Designing a minibinder against CheY from Sandaracinus amylolyticus

The binder covers one face of a helix and a neighboring loop on the chemotaxis protein CheY, a surface of aromatic and aliphatic side chains with charges at its edges. It is a 64-residue minibinder that meets this surface mainly through its first and third helices. All structures and binding effects here are computed, and only experiments could confirm them.

Target sequence: MSSSPSVSPLRVLLVDDDDASVYTYARLLRGAGLDVVACRSATEARAHAEREHFDVVVVDYWMPEMNGAQLLASVRATLGPRTPPFLLVTAMAAPIPAVQRARFAAVLEKPFSFSSLRRAIAMLTAGDELVRS

Starting binder: NDEEDKKLRKILEKAYKKAKKKAEKEGKEELKKKIEKDYKYFKGKDTVDNDFLYFLIFLLFYIQ

Each mutant is built on and compared with the reference, the best design so far. Mutations always refer to the binder.

1. D5→W + K7→W + N50→M. In the first helix, D5 forms a salt bridge with target R27 and K7 hydrogen-bonds to target Y23; in the third, N50 rests against target L28. For this mutant, predicted association is strongly disfavored relative to the reference. No reliable bound arrangement emerges. Trading polar partners for bulky rings may be the cause, but the mutations cannot be judged separately.

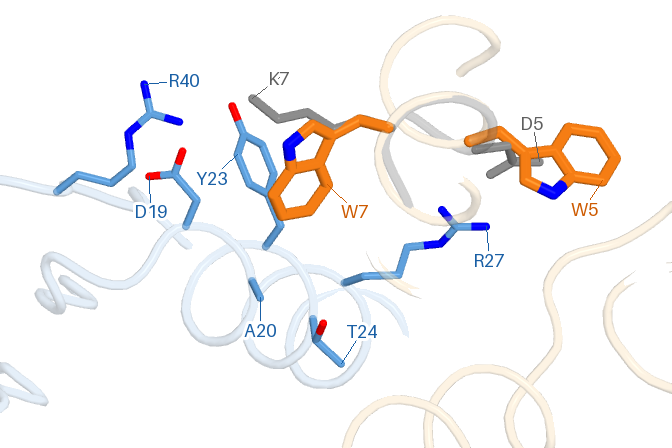
K7→W and D5→W laid onto the reference pose near target Y23 and R27, with old side chains gray, new ones orange and target residues blue. Dashes in these pictures mark polar contacts in a single prediction; the text goes by what most predictions agree on, which may be fewer bonds.

2. Y54→E. Y54, in the third helix, lies against target L28 and F114. In the model, the change seems to favor complex formation, and the mutant becomes the reference. E54 keeps only F114, while binder F61 reaches target Y25 and binder K7 loses its hydrogen bond. Removing the ring may let the helix settle differently.

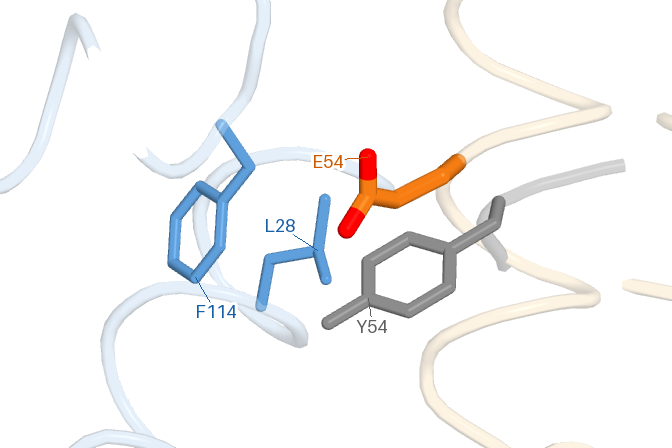
Y54→E beside target L28 and F114.

3. F61→H. Near the end of the third helix, F61 touches target Y25, K110, P111 and F112. My prediction is that histidine strengthens binding, and it is carried forward. H61 stays against the loop and hydrogen-bonds to Y25, while binder K7 gains a salt bridge with target D19. A ring that both packs and hydrogen-bonds probably suits this partly polar site.

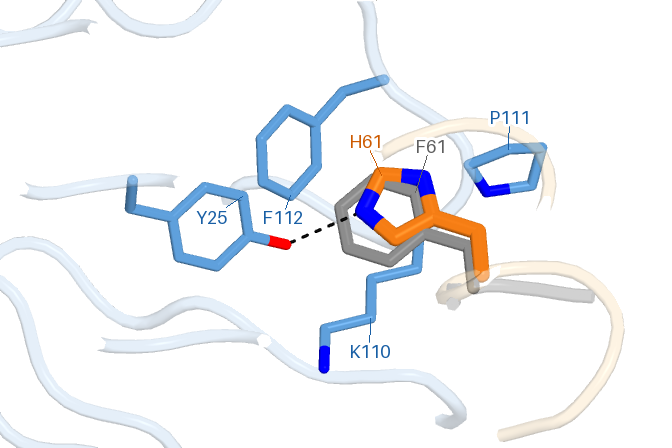
F61→H among target Y25, K110, P111 and F112.

4. V48→A + E54→R + I57→M. The backbone of loop residue V48 hydrogen-bonds to target R27, E54 touches target F114, and I57 sits on target T24, Y25 and L28. Computed association is far less favorable than for the reference. A48 and R54 only graze the target, M57 shifts toward F112 and F114, and binder D5 loses its salt bridge. The loosened hold on R27 may matter, though no mutation is isolated.

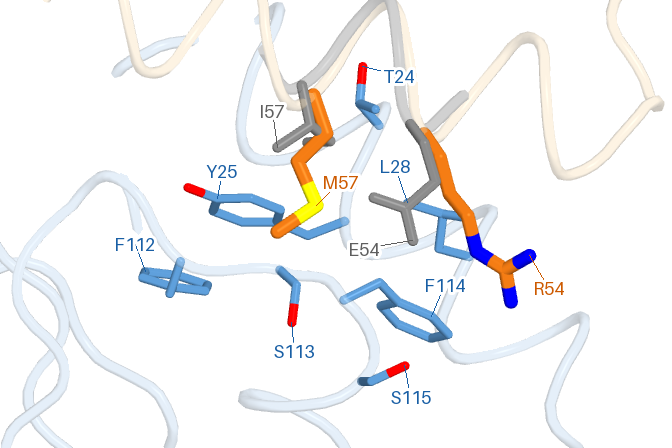
I57→M and E54→R near target T24, Y25, L28 and F112 through S115.

5. L56→K. L56, midway along the third helix, packs against target T24. Relative to the reference, lysine is predicted to disfavor complex formation severely. The model finds no dependable placement for the binder, plausibly because a charge is costly to bury here.

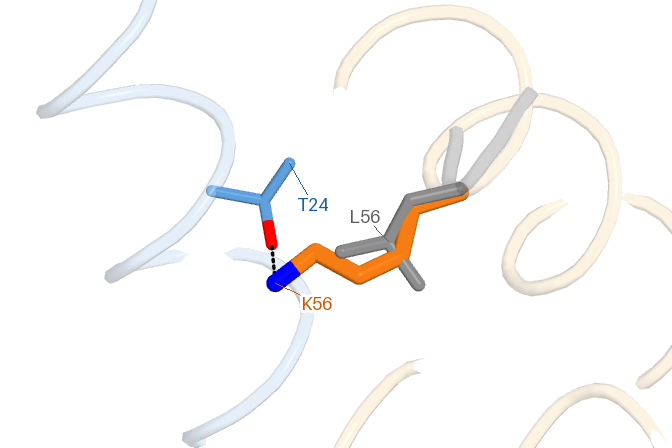
L56→K next to target T24.

6. L56→Y. The same leucine on target T24 becomes aromatic. I expect this to weaken binding greatly. Again the binder has no convincing pose. Together with lysine, this suggests a tight, nonpolar space that excludes longer, polar-tipped side chains.

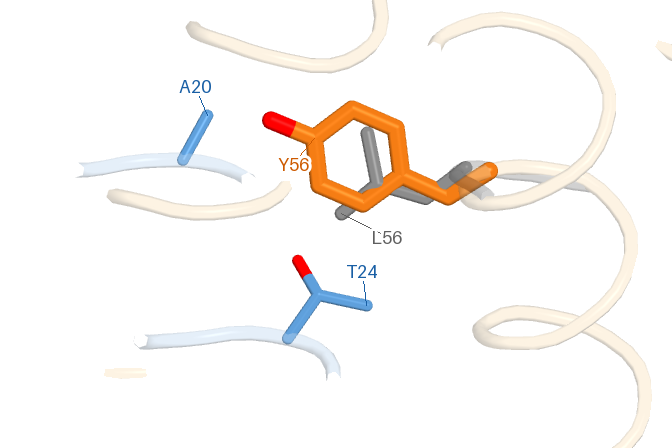
L56→Y near target A20 and T24.

7. K7→R + I11→F + I57→M. K7 pairs with target D19 and touches Y23; I11, also in the first helix, contacts target A20 and Y23; I57 covers target T24, Y25 and L28. Modelled association is favored over the reference, and all three mutations are kept. R7 retains Y23 without the salt bridge, F11 extends to D19, and M57 spans Y25, F112, S113 and F114. Binder H61 adds a hydrogen bond to the target F112 backbone. Broader packing is a likely explanation, but the credit is shared, and M57 also appears in the poorly rated mutant 4.

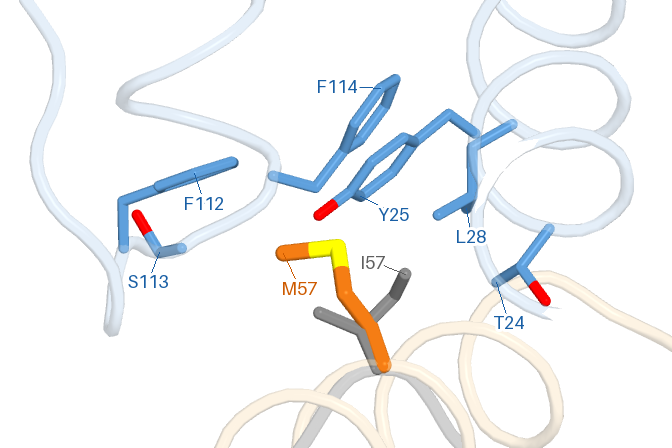
I57→M among target T24, Y25, L28, F112, S113 and F114.

8. L53→F. L53, in the third helix, nestles among target T24, R27 and L28. Phenylalanine seems, in the prediction, to disfavor complex formation. It touches the same residues, but binder V48 loses its hydrogen bond, and binder N50 and E54 lose their packing. The larger ring probably pushes its neighbors off the surface.

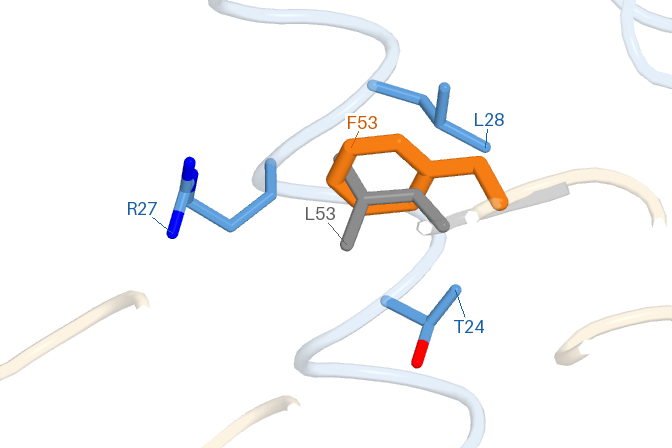
L53→F against target T24, R27 and L28.

9. L53→N. The leucine among target T24, R27 and L28 becomes a small amide. My prediction is much weaker binding. N53 reaches only L28, and the V48 hydrogen bond again disappears, despite a new one from binder E54 to the target F114 backbone. This site appears to need both leucine's size and its hydrophobicity.

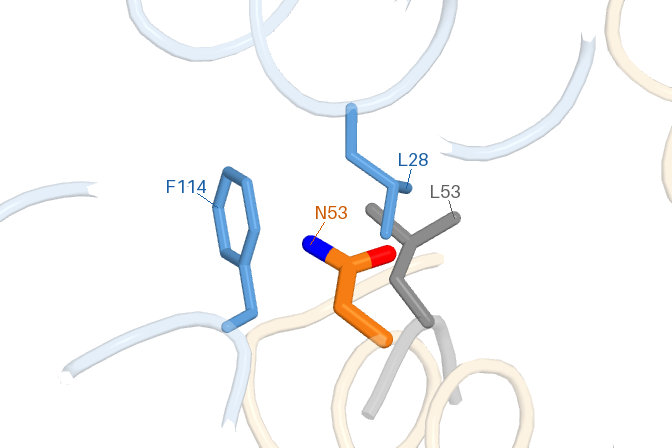
L53→N near target L28 and F114, with the reference binder laid onto the new pose.

10. L56→S + M57→F + Q64→W. L56 touches target T24, M57 spans target Y25 and F112 through F114, and the terminal Q64 hydrogen-bonds to target S21 and K110. Predicted association is heavily disfavored relative to the reference. S56 hardly reaches T24, F57 adds target L28, and W64 trades the hydrogen bonds for contact with target A91. Losing L56 fits the earlier results, but the other mutations may also contribute.

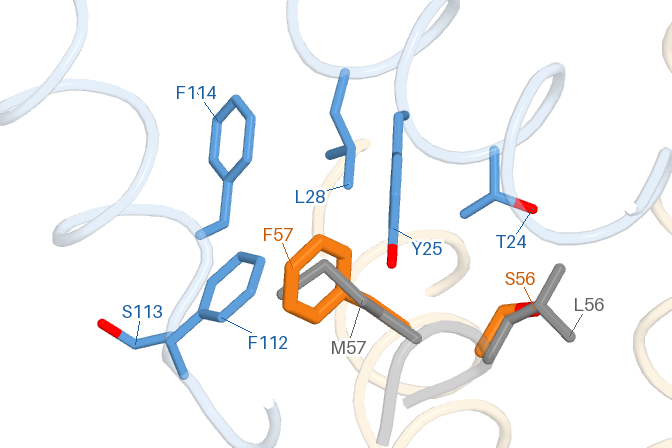
M57→F and L56→S near target T24, Y25, L28 and F112 through F114.

11. R7→H. R7 lies against target Y23. Histidine seems to leave modelled complex formation essentially unaffected, so the reference stands. H7 keeps the contact, and binder E4 also touches Y23. Either flat group can apparently rest on the tyrosine.

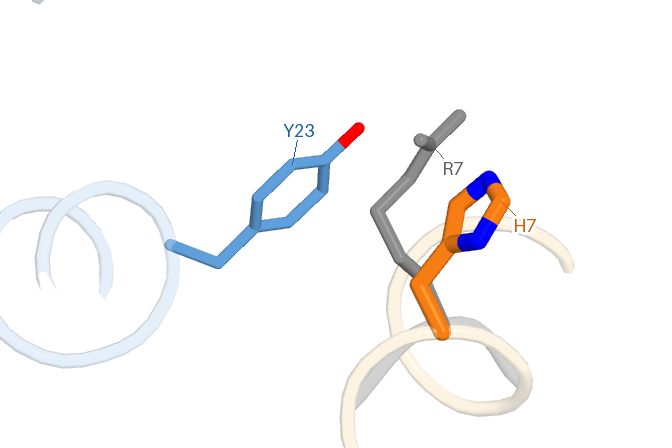
R7→H beside target Y23.

12. N50→F. N50, early in the third helix, touches target L28. I expect binding to stay about the same, and N50 is retained. F50 reaches target F114 as well as L28, so the contacts alone do not explain the lack of gain.

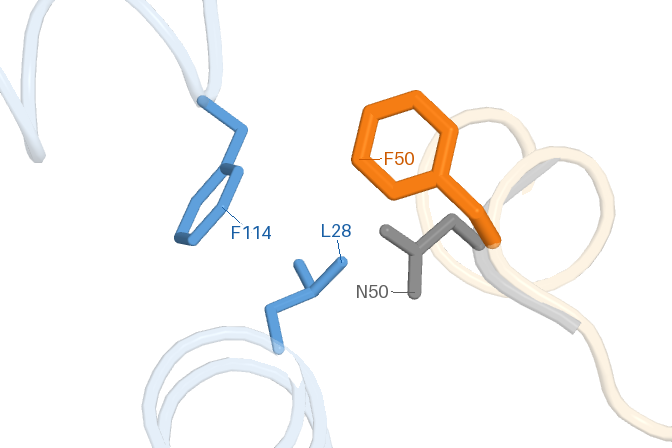
N50→F near target L28 and F114.

13. R7→W + E54→Y + L60→F. R7 touches target Y23, E54 target F114, and L60, in the third helix, target A20. Computed association is disfavored relative to the reference. W7 has no stable contact, Y54 regains target L28, and F60 spreads over target A20, S21, T24 and Y25. Binder L56 loses T24 and binder Q64 its bond to S21. Crowding by F60 is possible, but the mutant also reverses the helpful Y54→E.

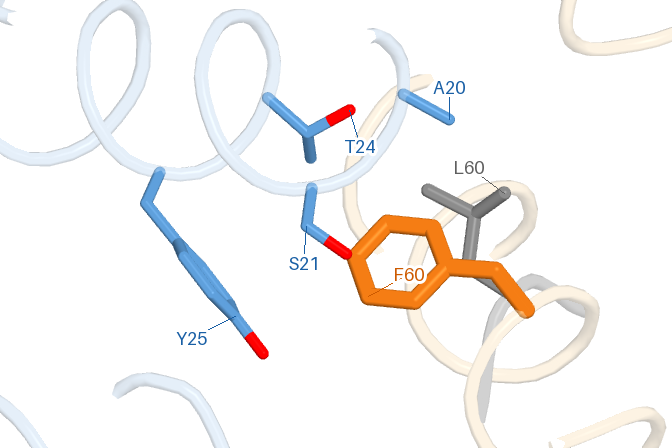
L60→F over target A20, S21, T24 and Y25.

14. D5→P. D5 forms a salt bridge with target R27. Proline is predicted to disfavor complex formation. P5 makes no lasting contact and binder L8 slips off R27, although binder R7 now pairs with target D19. The lost charge pair probably matters, and proline may also distort the helix.

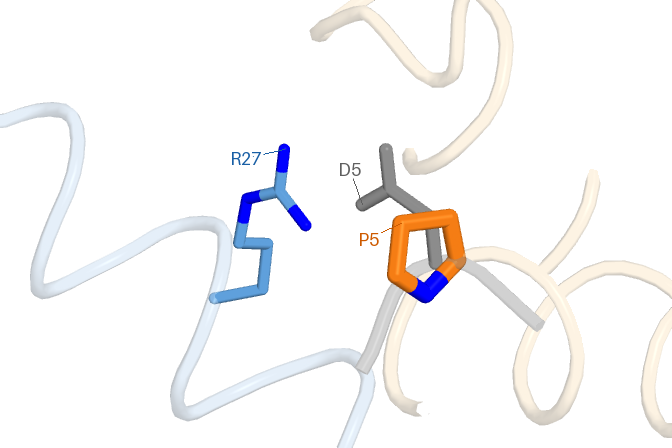
D5→P near target R27.

15. F11→Y. F11 covers target D19, A20 and Y23. My prediction is that binding is roughly unchanged, so F11 stays. Y11 covers the same residues, while binder R7 and L8 lose Y23. The ring seems to do the packing, with no evident use for the hydroxyl.

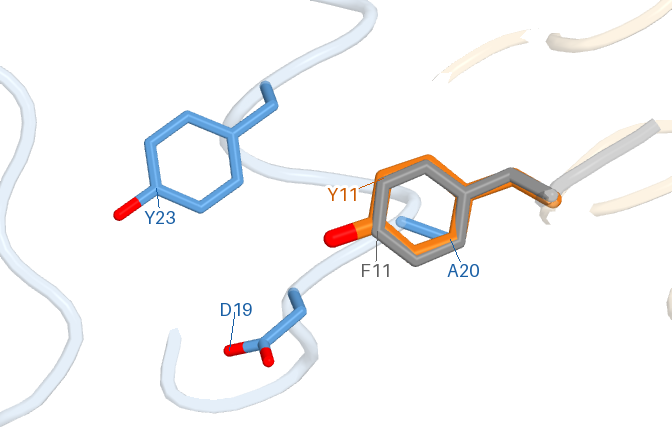
F11→Y against target D19, A20 and Y23.

16. R7→K + L8→M + N50→Y. R7 touches target Y23, L8 in the first helix touches target Y23 and R27, and N50 touches target L28. Predicted association is on par with the reference, which is kept. K7 only brushes Y23, M8 keeps Y23 alone, and Y50 adds target F114 as binder E54 leaves it. Gains and losses may cancel.

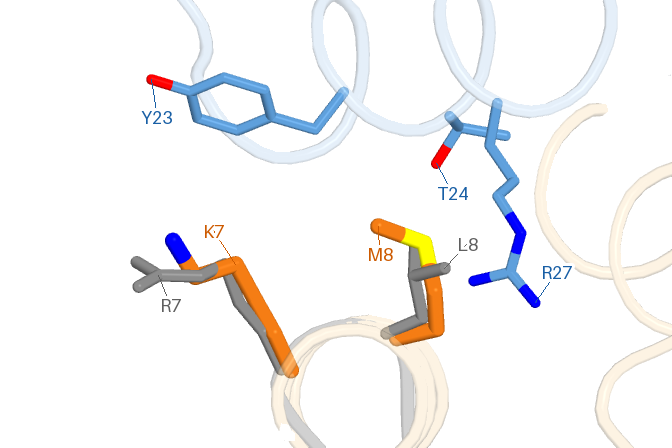
L8→M and R7→K near target Y23, T24 and R27.

The best design overall is mutant 7, carrying K7→R + I11→F + Y54→E + I57→M + F61→H. Its predicted binding is far better than that of the start, and its interface is modelled with confidence.

Final binder: NDEEDKRLRKFLEKAYKKAKKKAEKEGKEELKKKIEKDYKYFKGKDTVDNDFLEFLMFLLHYIQ

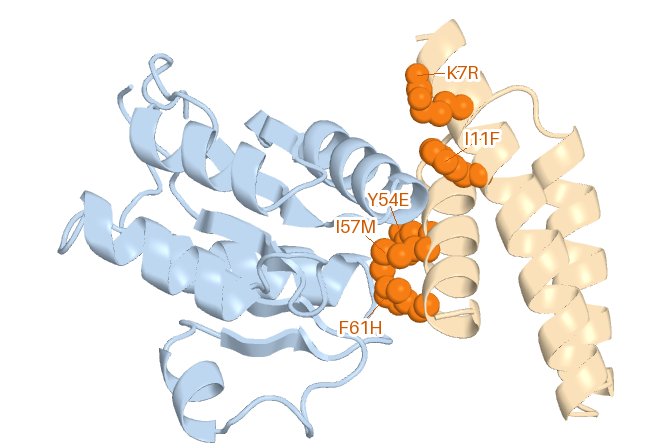
The final complex, with the target pale blue, the binder pale orange and side chains that differ from the start as orange spheres.

For this target, the predictions favor leucine at binder positions 53 and 56, over the helix face formed by target T24, R27 and L28. Every replacement tried there, whether larger or more polar, does worse. Target R27 is best met by acidic binder residues, E4 and D5, and by the backbone of binder V48.

Toward the target's loop, the models prefer glutamate to tyrosine at binder position 54, and at 61 a histidine that hydrogen-bonds to target Y25 and the F112 backbone. Binder M57 along that loop and an aromatic residue at 11 over target A20 and Y23 belong to the favored combination, though their separate contributions are unknown. The same uncertainty applies to binder L60 and the hydrogen-bonding Q64, each replaced only within a less favorable combination.

Binder position 7 tolerates arginine or histidine, and 50 accepts an aromatic ring without predicted gain. The predictions argue against proline at 5 and against adding bulk simply to touch more of the target, especially where it displaces existing hydrogen bonds.